# Nanobody variants against a GIY-YIG domain-containing protein

The target is a GIY-YIG domain-containing protein from Eubacteriales.

Target sequence: MYYVYILANATNVAIYTGVTRDLVRRVAQHRAHADPASYTARYDITKLVYFEATPSIQSAIAREKQIKSWSRKRKNALVNRRNPGWTDLYPTL

Starting nanobody: QLQLVESGGGLVQAGGSMRLSCAASRNVEYLLMGWHRQAPGKQRELVAKILWELTNYADSVKGRFTISRDNTKNTVYLQMNSLKVEDTAVYYCAAHNIALKKTYWGQGTQVTVSS

Modelled complex:
Amino acid sequence: MYYVYILANATNVAIYTGVTRDLVRRVAQHRAHADPASYTARYDITKLVYFEATPSIQSAIAREKQIKSWSRKRKNALVNRRNPGWTDLYPTL
Amino acid sequence: QLQLVESGGGLVQAGGSMRLSCAASRNVEYLLMGWHRQAPGKQRELVAKILWELTNYADSVKGRFTISRDNTKNTVYLQMNSLKVEDTAVYYCAAHNIALKKTYWGQGTQVTVSS
Repeated sequence: MYYVYILANATNVAIYTGVTRDLVRRVAQHRAHADPASYTARYDITKLVYFEATPSIQSAIAREKQIKSWSRKRKNALVNRRNPGWTDLYPTL
Repeated sequence: QLQLVESGGGLVQAGGSMRLSCAASRNVEYLLMGWHRQAPGKQRELVAKILWELTNYADSVKGRFTISRDNTKNTVYLQMNSLKVEDTAVYYCAAHNIALKKTYWGQGTQVTVSS
């Protein structure tokens, strides 16, 4: 199973879209700043606010690219559909 | 405001299978849903939880139990296979609203596994 996910910083101003085979492990790496030069580490983008799953890596990559191409308004609408409070989902994993 | 009703419990022989259902009174797609159980004289423990496509299980039930849901029916399921006497407990459905930090509980359904 592959996951397409969205992270946000504490204020929901900065967001990041990614893809992974292991959602828990990947989000833990972001939260620990495992790559301190990364965009997510530099802007403290660690709050998991959205994810979706697919069995196809090709579908996951295509979906990630699609979401990355959207306006911020459209990305916000995607998050709001499942998580209107923009609550950190990581503690529930 | 949110009501949860468990069903599907009963008596089953060890090695058997059983499916529990939890019907919710409204859409629970965005809630953290779970199954907990409480054996006599023991504390209530988490058995399985599900948020959207992501599932997690207690070590004691991994490989034997499967949590799933049908959002069109507002229903969460627990498929229990290879049942053991140790699985005997009252099973509770739980719904947790992460934003409100509020948990709603069902009334429980008894599962009894005989040897």

Every structure and binding effect described here is computed, not measured.

## The CDR3 and CDR2 contacts

Problem: The starting nanobody is the first parent, the best design so far. Its Ile98, in CDR3, rests against target Thr87 and Thr92. What does the replacement I98L do?

Solution: It is predicted to be harmless but no help, so the parent stays. Leucine reaches the same threonines, suggesting that either aliphatic shape fits.

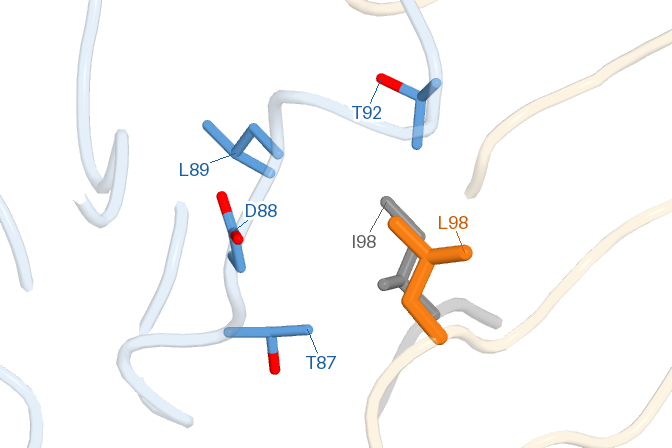
I98L is shown near target Thr87 and Thr92, with the old side chain gray, the new one orange and target residues blue. These views use one predicted model apiece and draw its polar contacts as dashes; the discussion ignores those that don't recur across predictions.

Problem: Binder Glu53, in CDR2, touches target Ala53 and forms a salt bridge with target Arg82. How does E53M fare?

Solution: Predicted binding is weaker, and Glu53 stays. The mutant cannot be placed reliably on the target, perhaps because neutral methionine cannot pair with arginine's charge.

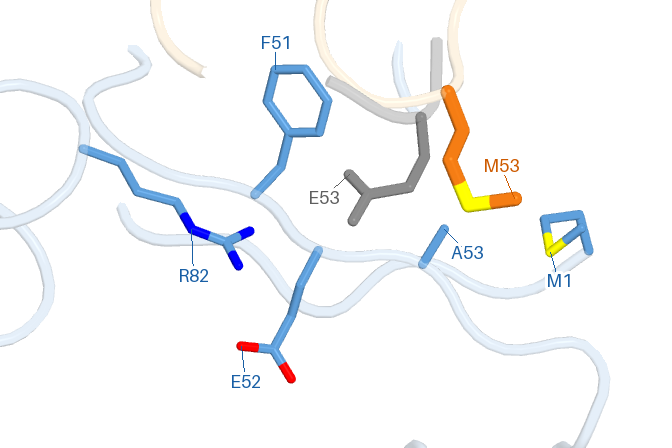
E53M is shown with target Phe51, Glu52, Ala53 and Arg82.

Problem: Binder Leu51, in CDR2, lies against Phe51 on a target strand. What follows from L51A?

Solution: The mutant is predicted to bind worse and is set aside. Its placement is uncertain, but alanine is probably too short to cover the aromatic ring.

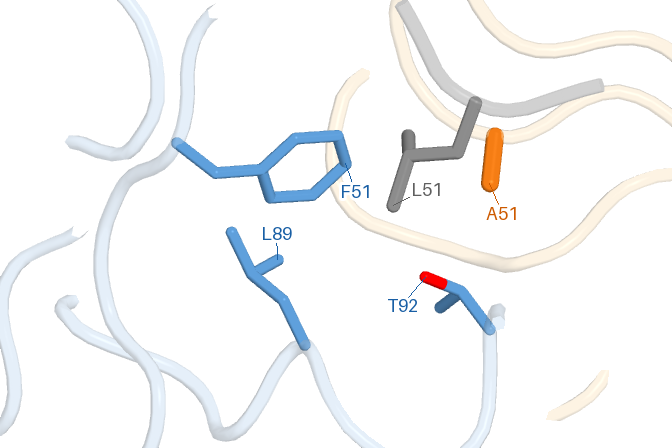
L51A is shown with target Phe51, Leu89 and Thr92.

## CDR1 and the interface rim

Problem: Binder Tyr30, in CDR1, leans on Arg82 in a target helix. What happens with Y30L?

Solution: Predicted binding is much stronger, and this mutant becomes the parent. Leucine touches the same arginine, so the contacts alone do not explain the gain. A compact aliphatic group may fit better along the arginine's hydrocarbon stem.

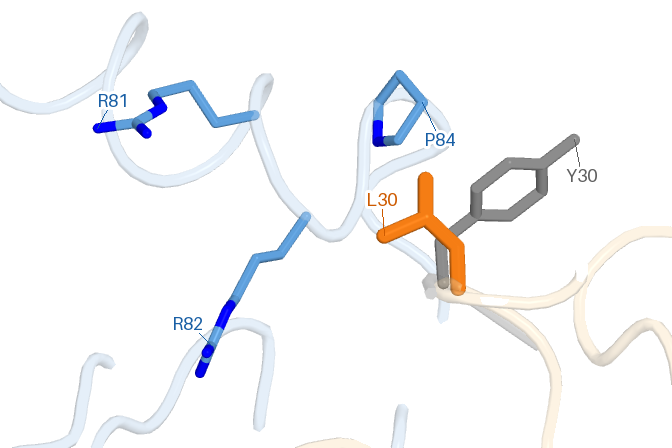
Y30L is shown with target Arg81, Arg82 and Pro84.

Problem: Binder Thr55, in CDR2, has no consistent contact with the target. Does T55P matter?

Solution: It is expected to enhance affinity and is carried forward. Proline only grazes target Tyr3, but binder Leu51 now also reaches target Leu89. Proline's restricted backbone may hold the loop in a favorable shape.

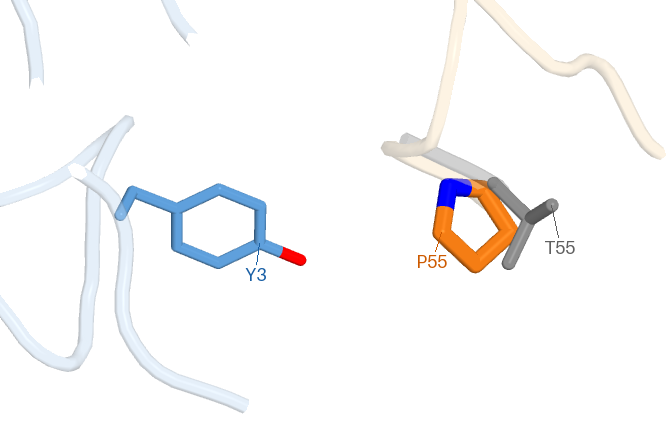
T55P is shown with target Tyr3.

Problem: Binder Ala99, in CDR3, brushes Thr87 in a target loop. What is the effect of A99D?

Solution: The modelled interaction gets weaker, so the parent is unchanged. Aspartate does hydrogen-bond to that threonine, but this may not repay the cost of drawing a charged group partly out of water.

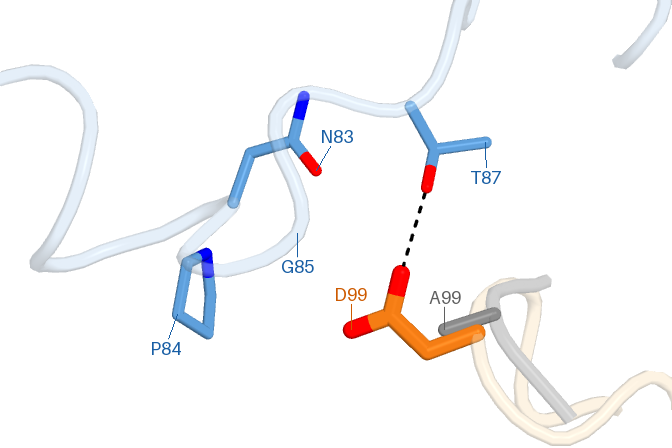
A99D is shown with target Asn83, Gly85 and Thr87.

## Around target Phe51 and Arg82

Problem: Binder Leu51 now contacts target Phe51 and Leu89. How does L51I compare?

Solution: It is predicted to be harmful, and leucine stays. Isoleucine keeps target Phe51 but meets Thr92 instead of Leu89, and binder Lys49 loses its hydrogen bond to the target Thr92 backbone. Branching nearer the main chain probably shifts the local fit.

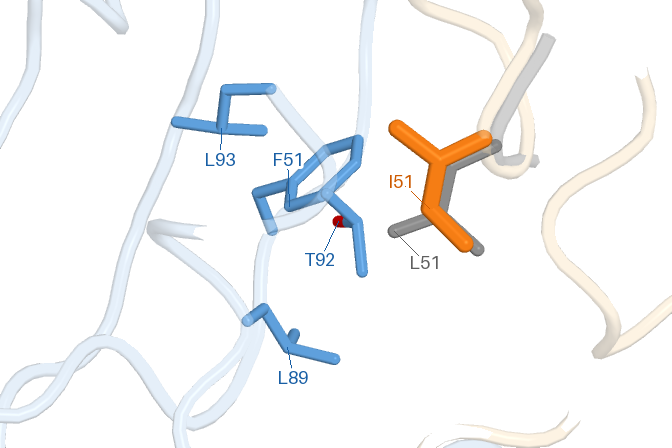
L51I is shown with target Phe51, Leu89, Thr92 and Leu93.

Problem: Binder Trp52, in CDR2, sits among target Tyr50, Phe51, Arg82, Asn83 and Leu89. What does W52M do?

Solution: The mutant is predicted to bind far worse and is dropped. No dependable binding arrangement emerges. Methionine is hydrophobic, but its thin, flexible chain probably cannot fill the space of a broad indole ring.

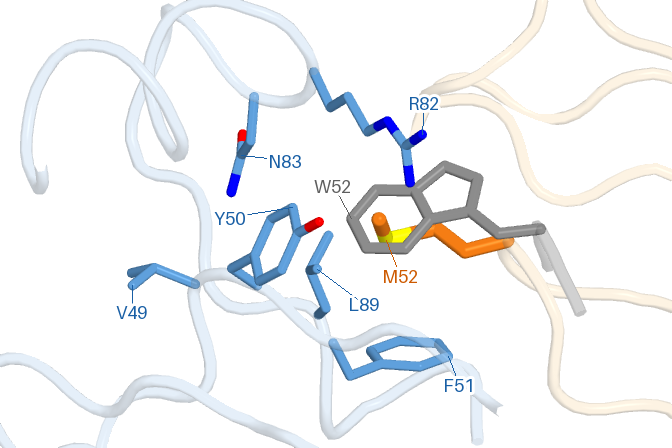
W52M is shown with target Tyr50, Phe51, Arg82, Asn83 and Leu89.

Problem: Binder Leu30 rests on target Arg82. What comes of L30R?

Solution: It is expected to reduce affinity, so Leu30 remains. The new arginine touches target Arg82 and Pro84 and hydrogen-bonds to the backbone of target Arg81. Placing a positive charge beside these arginines may cost more than the added contacts return.

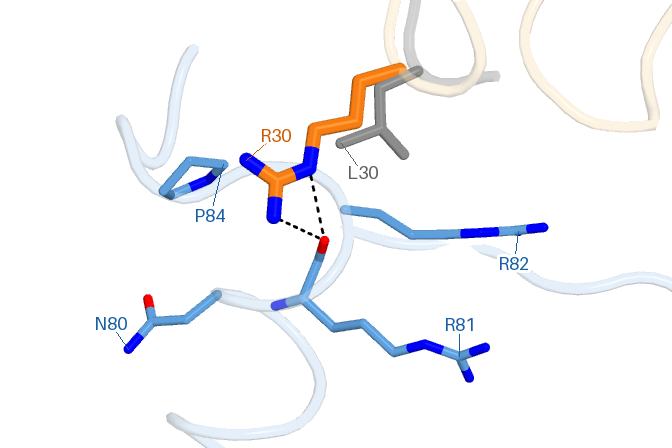
L30R is shown with target Arg81, Arg82 and Pro84.

Problem: Binder Trp52 spans the patch around target Phe51 and Arg82, while binder Leu54 contacts target Tyr3, Phe51 and Leu93. What if W52S and L54K come together?

Solution: Predicted binding is far weaker, and neither is kept. The model finds no trustworthy placement. Both replacements remove hydrophobic surface, a likely cause, though their shares cannot be separated.

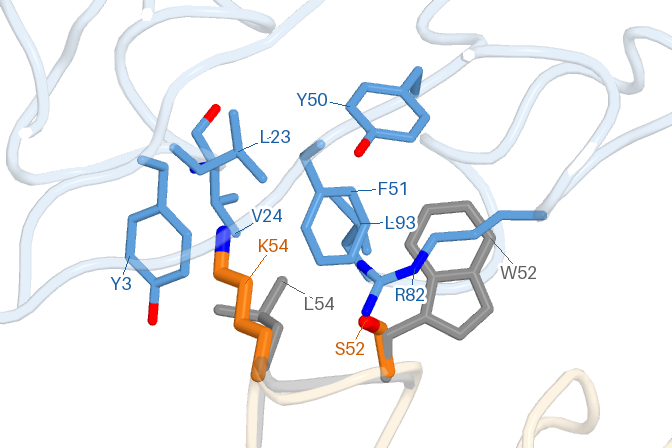
W52S and L54K are laid onto the parent's pose, near target Tyr3, Phe51, Arg82 and Leu93.

Problem: Binder Leu30 and Trp52 both touch target Arg82, and the tryptophan also reaches the target strand at Tyr50 and Phe51. How does L30F with W52L fare?

Solution: The modelled interaction gets much weaker, and the parent stands. The new contacts are uncertain. Losing the indole is a plausible cause, given W52M, but phenylalanine may contribute.

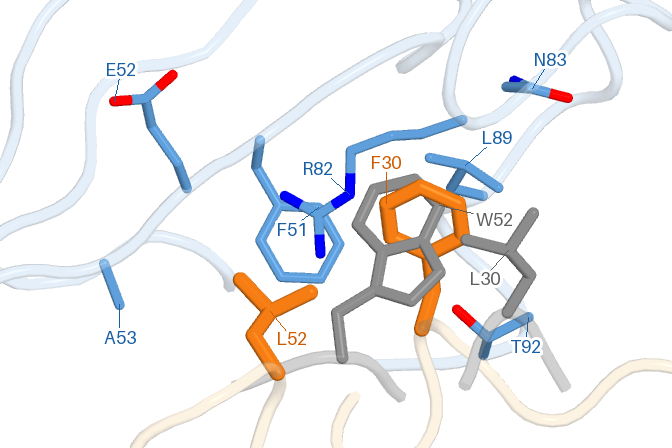
L30F and W52L are shown with target Phe51, Arg82, Asn83 and Leu89.

Problem: Binder Leu30 lies beside target Arg82 in a parent that now carries Pro55. What does the reversal L30Y do here?

Solution: The mutant is predicted to bind worse, so leucine is retained. Tyrosine still contacts the arginine. The apparent preference for the smaller side chain thus holds with either threonine or proline at binder position 55.

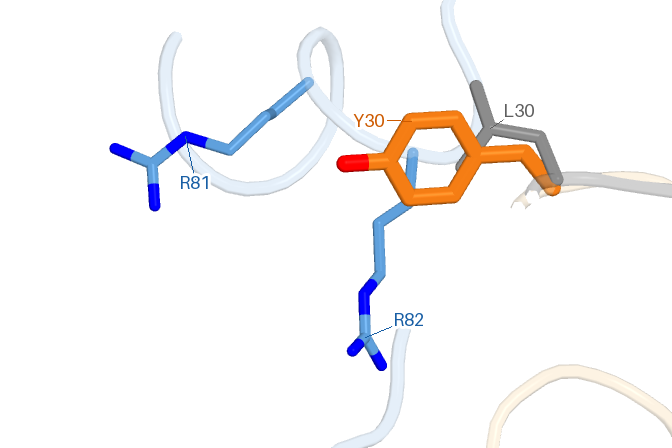
L30Y is shown with target Arg81 and Arg82.

Problem: Binder Glu53 touches target Ala53 and pairs with target Arg82. What follows from E53K?

Solution: It is expected to reduce affinity sharply and is discarded. The complex is too uncertain to assign contacts. Lysine cannot form the salt bridge and probably repels the arginine as well.

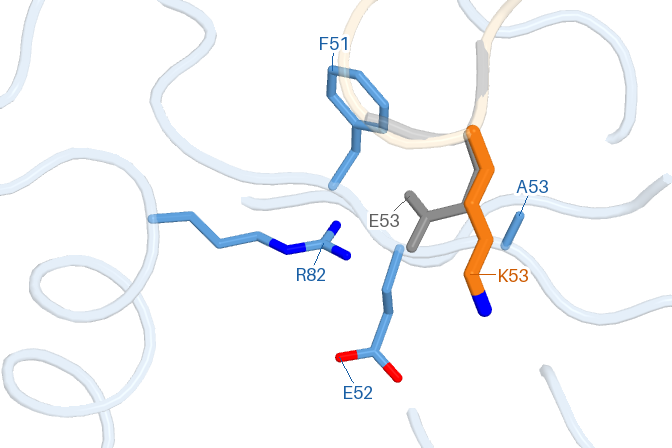
E53K is laid onto the parent's pose, near target Glu52, Ala53 and Arg82.

## The target's C-terminal stretch and its neighbors

Problem: Binder Asn56, in CDR2, hydrogen-bonds to the backbone of target Leu93, and binder Ala99 skims target Thr87. What do N56I and A99L do together?

Solution: The pair is predicted to be helpful, and both enter the parent. Ile56 trades the hydrogen bond for packing against target Leu93, which binder Leu51 now also reaches. Leu99 lightly meets target Gly85 and Thr87. Added hydrophobic contact may explain the gain, but neither replacement can be credited alone.

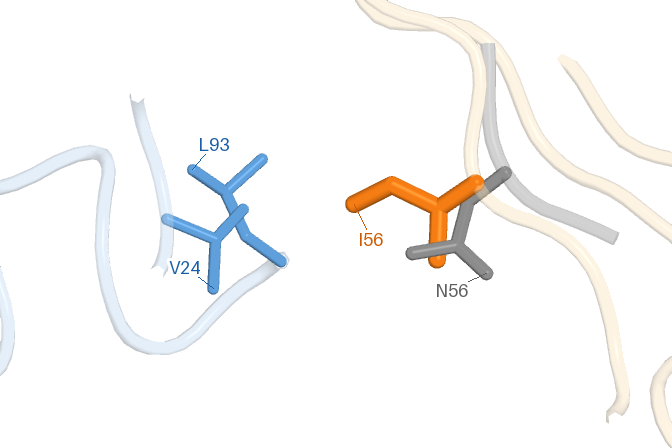
N56I is shown with target Val24 and Leu93.

Problem: Binder Trp52 occupies the patch around target Phe51 and Arg82, and binder Ile56 rests on target Leu93. What about W52F with I56L?

Solution: Predicted binding is much weaker, and both are rejected. Although each replacement is conservative, no reliable complex results. Phenylalanine may be too small to stand in for tryptophan, though I56L could share the blame.

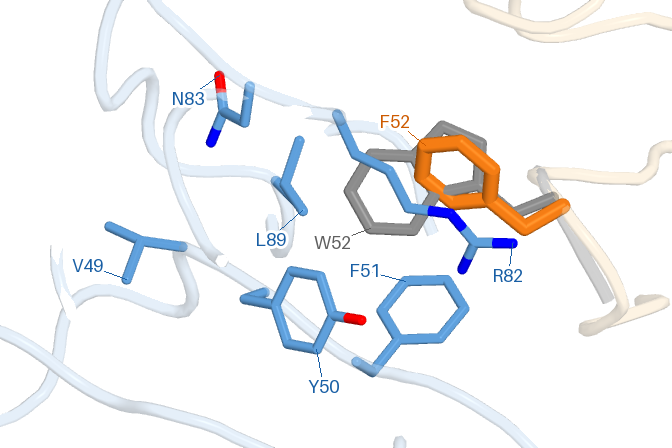
W52F is laid onto the parent's pose, near target Tyr50, Phe51, Arg82 and Leu89.

Problem: Binder Glu53 pairs with target Arg82, while binder Leu99 grazes target Gly85 and Thr87. How does E53H with L99F compare?

Solution: The mutant is predicted to bind far worse, leaving the parent in place. Its position on the target is unresolved. Loss of the negative charge would fit the other Glu53 replacements, but the effect of L99F is not isolated.

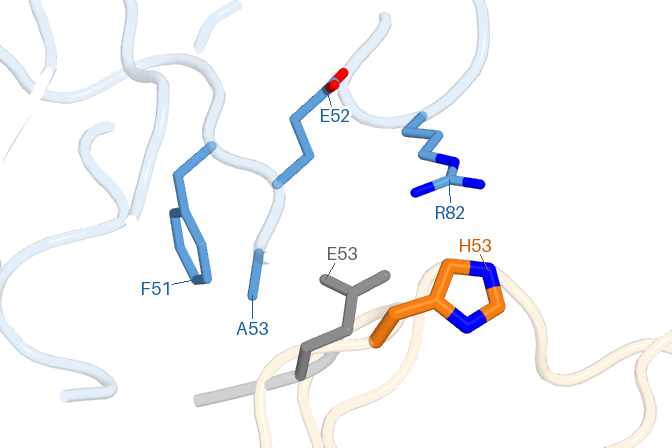
E53H is shown with target Glu52, Ala53 and Arg82.

Problem: Binder Lys49, in CDR2, hydrogen-bonds to the backbone of target Thr92 and Leu93 and lies against the latter. What does K49Y do?

Solution: It is predicted to be very harmful, and lysine stays. The model settles on no clear arrangement. Lysine's flexible, positive tip probably suits the backbone oxygens at the target's chain end in a way a rigid, neutral ring cannot.

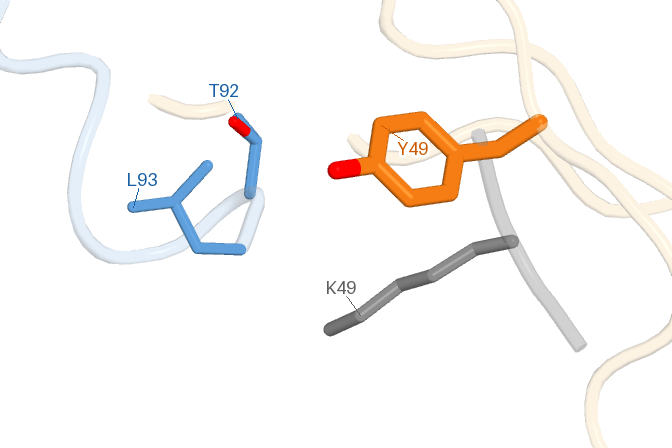
K49Y is shown with target Thr92 and Leu93.

Problem: Binder Ile56 contacts target Leu93, and binder Leu99 brushes target Gly85 and Thr87. What happens with I56K and L99Y?

Solution: The modelled interaction gets weaker, and neither is adopted. Lys56 touches target Leu93 and hydrogen-bonds to its backbone, while Tyr99 rests on target Gly85. However, binder Lys49 and Leu51 lose their packing against target Leu93, which may outweigh the additions. Either replacement could be responsible.

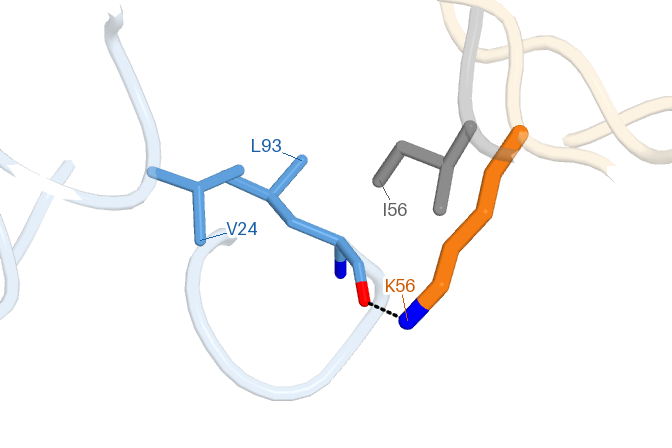
I56K is shown with target Val24 and Leu93.

## The whole interface

The best design in the series carries Y30L, T55P, N56I and A99L. It is predicted to bind far better than the starting nanobody, and its interface is modelled with confidence.

Its sequence: QLQLVESGGGLVQAGGSMRLSCAASRNVELLLMGWHRQAPGKQRELVAKILWELPIYADSVKGRFTISRDNTKNTVYLQMNSLKVEDTAVYYCAAHNILLKKTYWGQGTQVTVSS

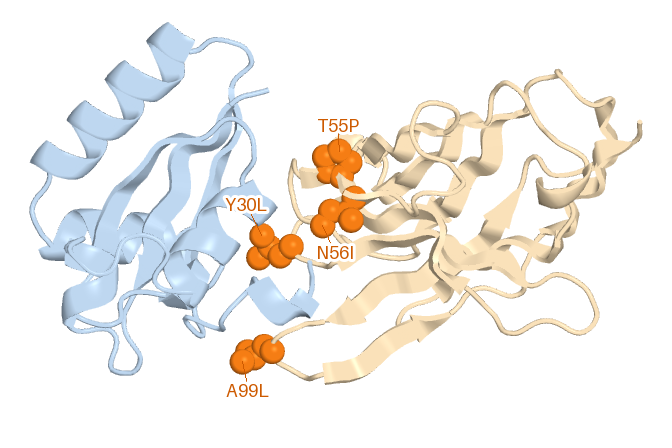
The final complex is shown with the target pale blue, the binder pale orange and side chains that differ from the start as orange spheres.

The predictions favor a binder whose CDR2 carries the interface. Binder Trp52 supplies a broad ring between the target's strand and its Arg82, while binder Leu51 and Leu54 cover the hydrophobic surface around target Phe51 and Leu93. Charged residues flank this core: binder Glu53 pairs with target Arg82, and binder Lys49 hydrogen-bonds to the target's terminal backbone.

Around the core, the predictions favor a compact leucine at binder position 30, proline at 55, and either isoleucine or leucine at 98. Aliphatic Ile56 and Leu99 are supported only as a pair.

They argue against shrinking binder Trp52, shortening or rebranching Leu51, removing or reversing the charge of Glu53, and placing tyrosine at 49, tyrosine or arginine at 30, or aspartate at 99. An added hydrogen bond at the rim is no guarantee, since the mutants that gain one through a new charged side chain are all predicted to bind worse.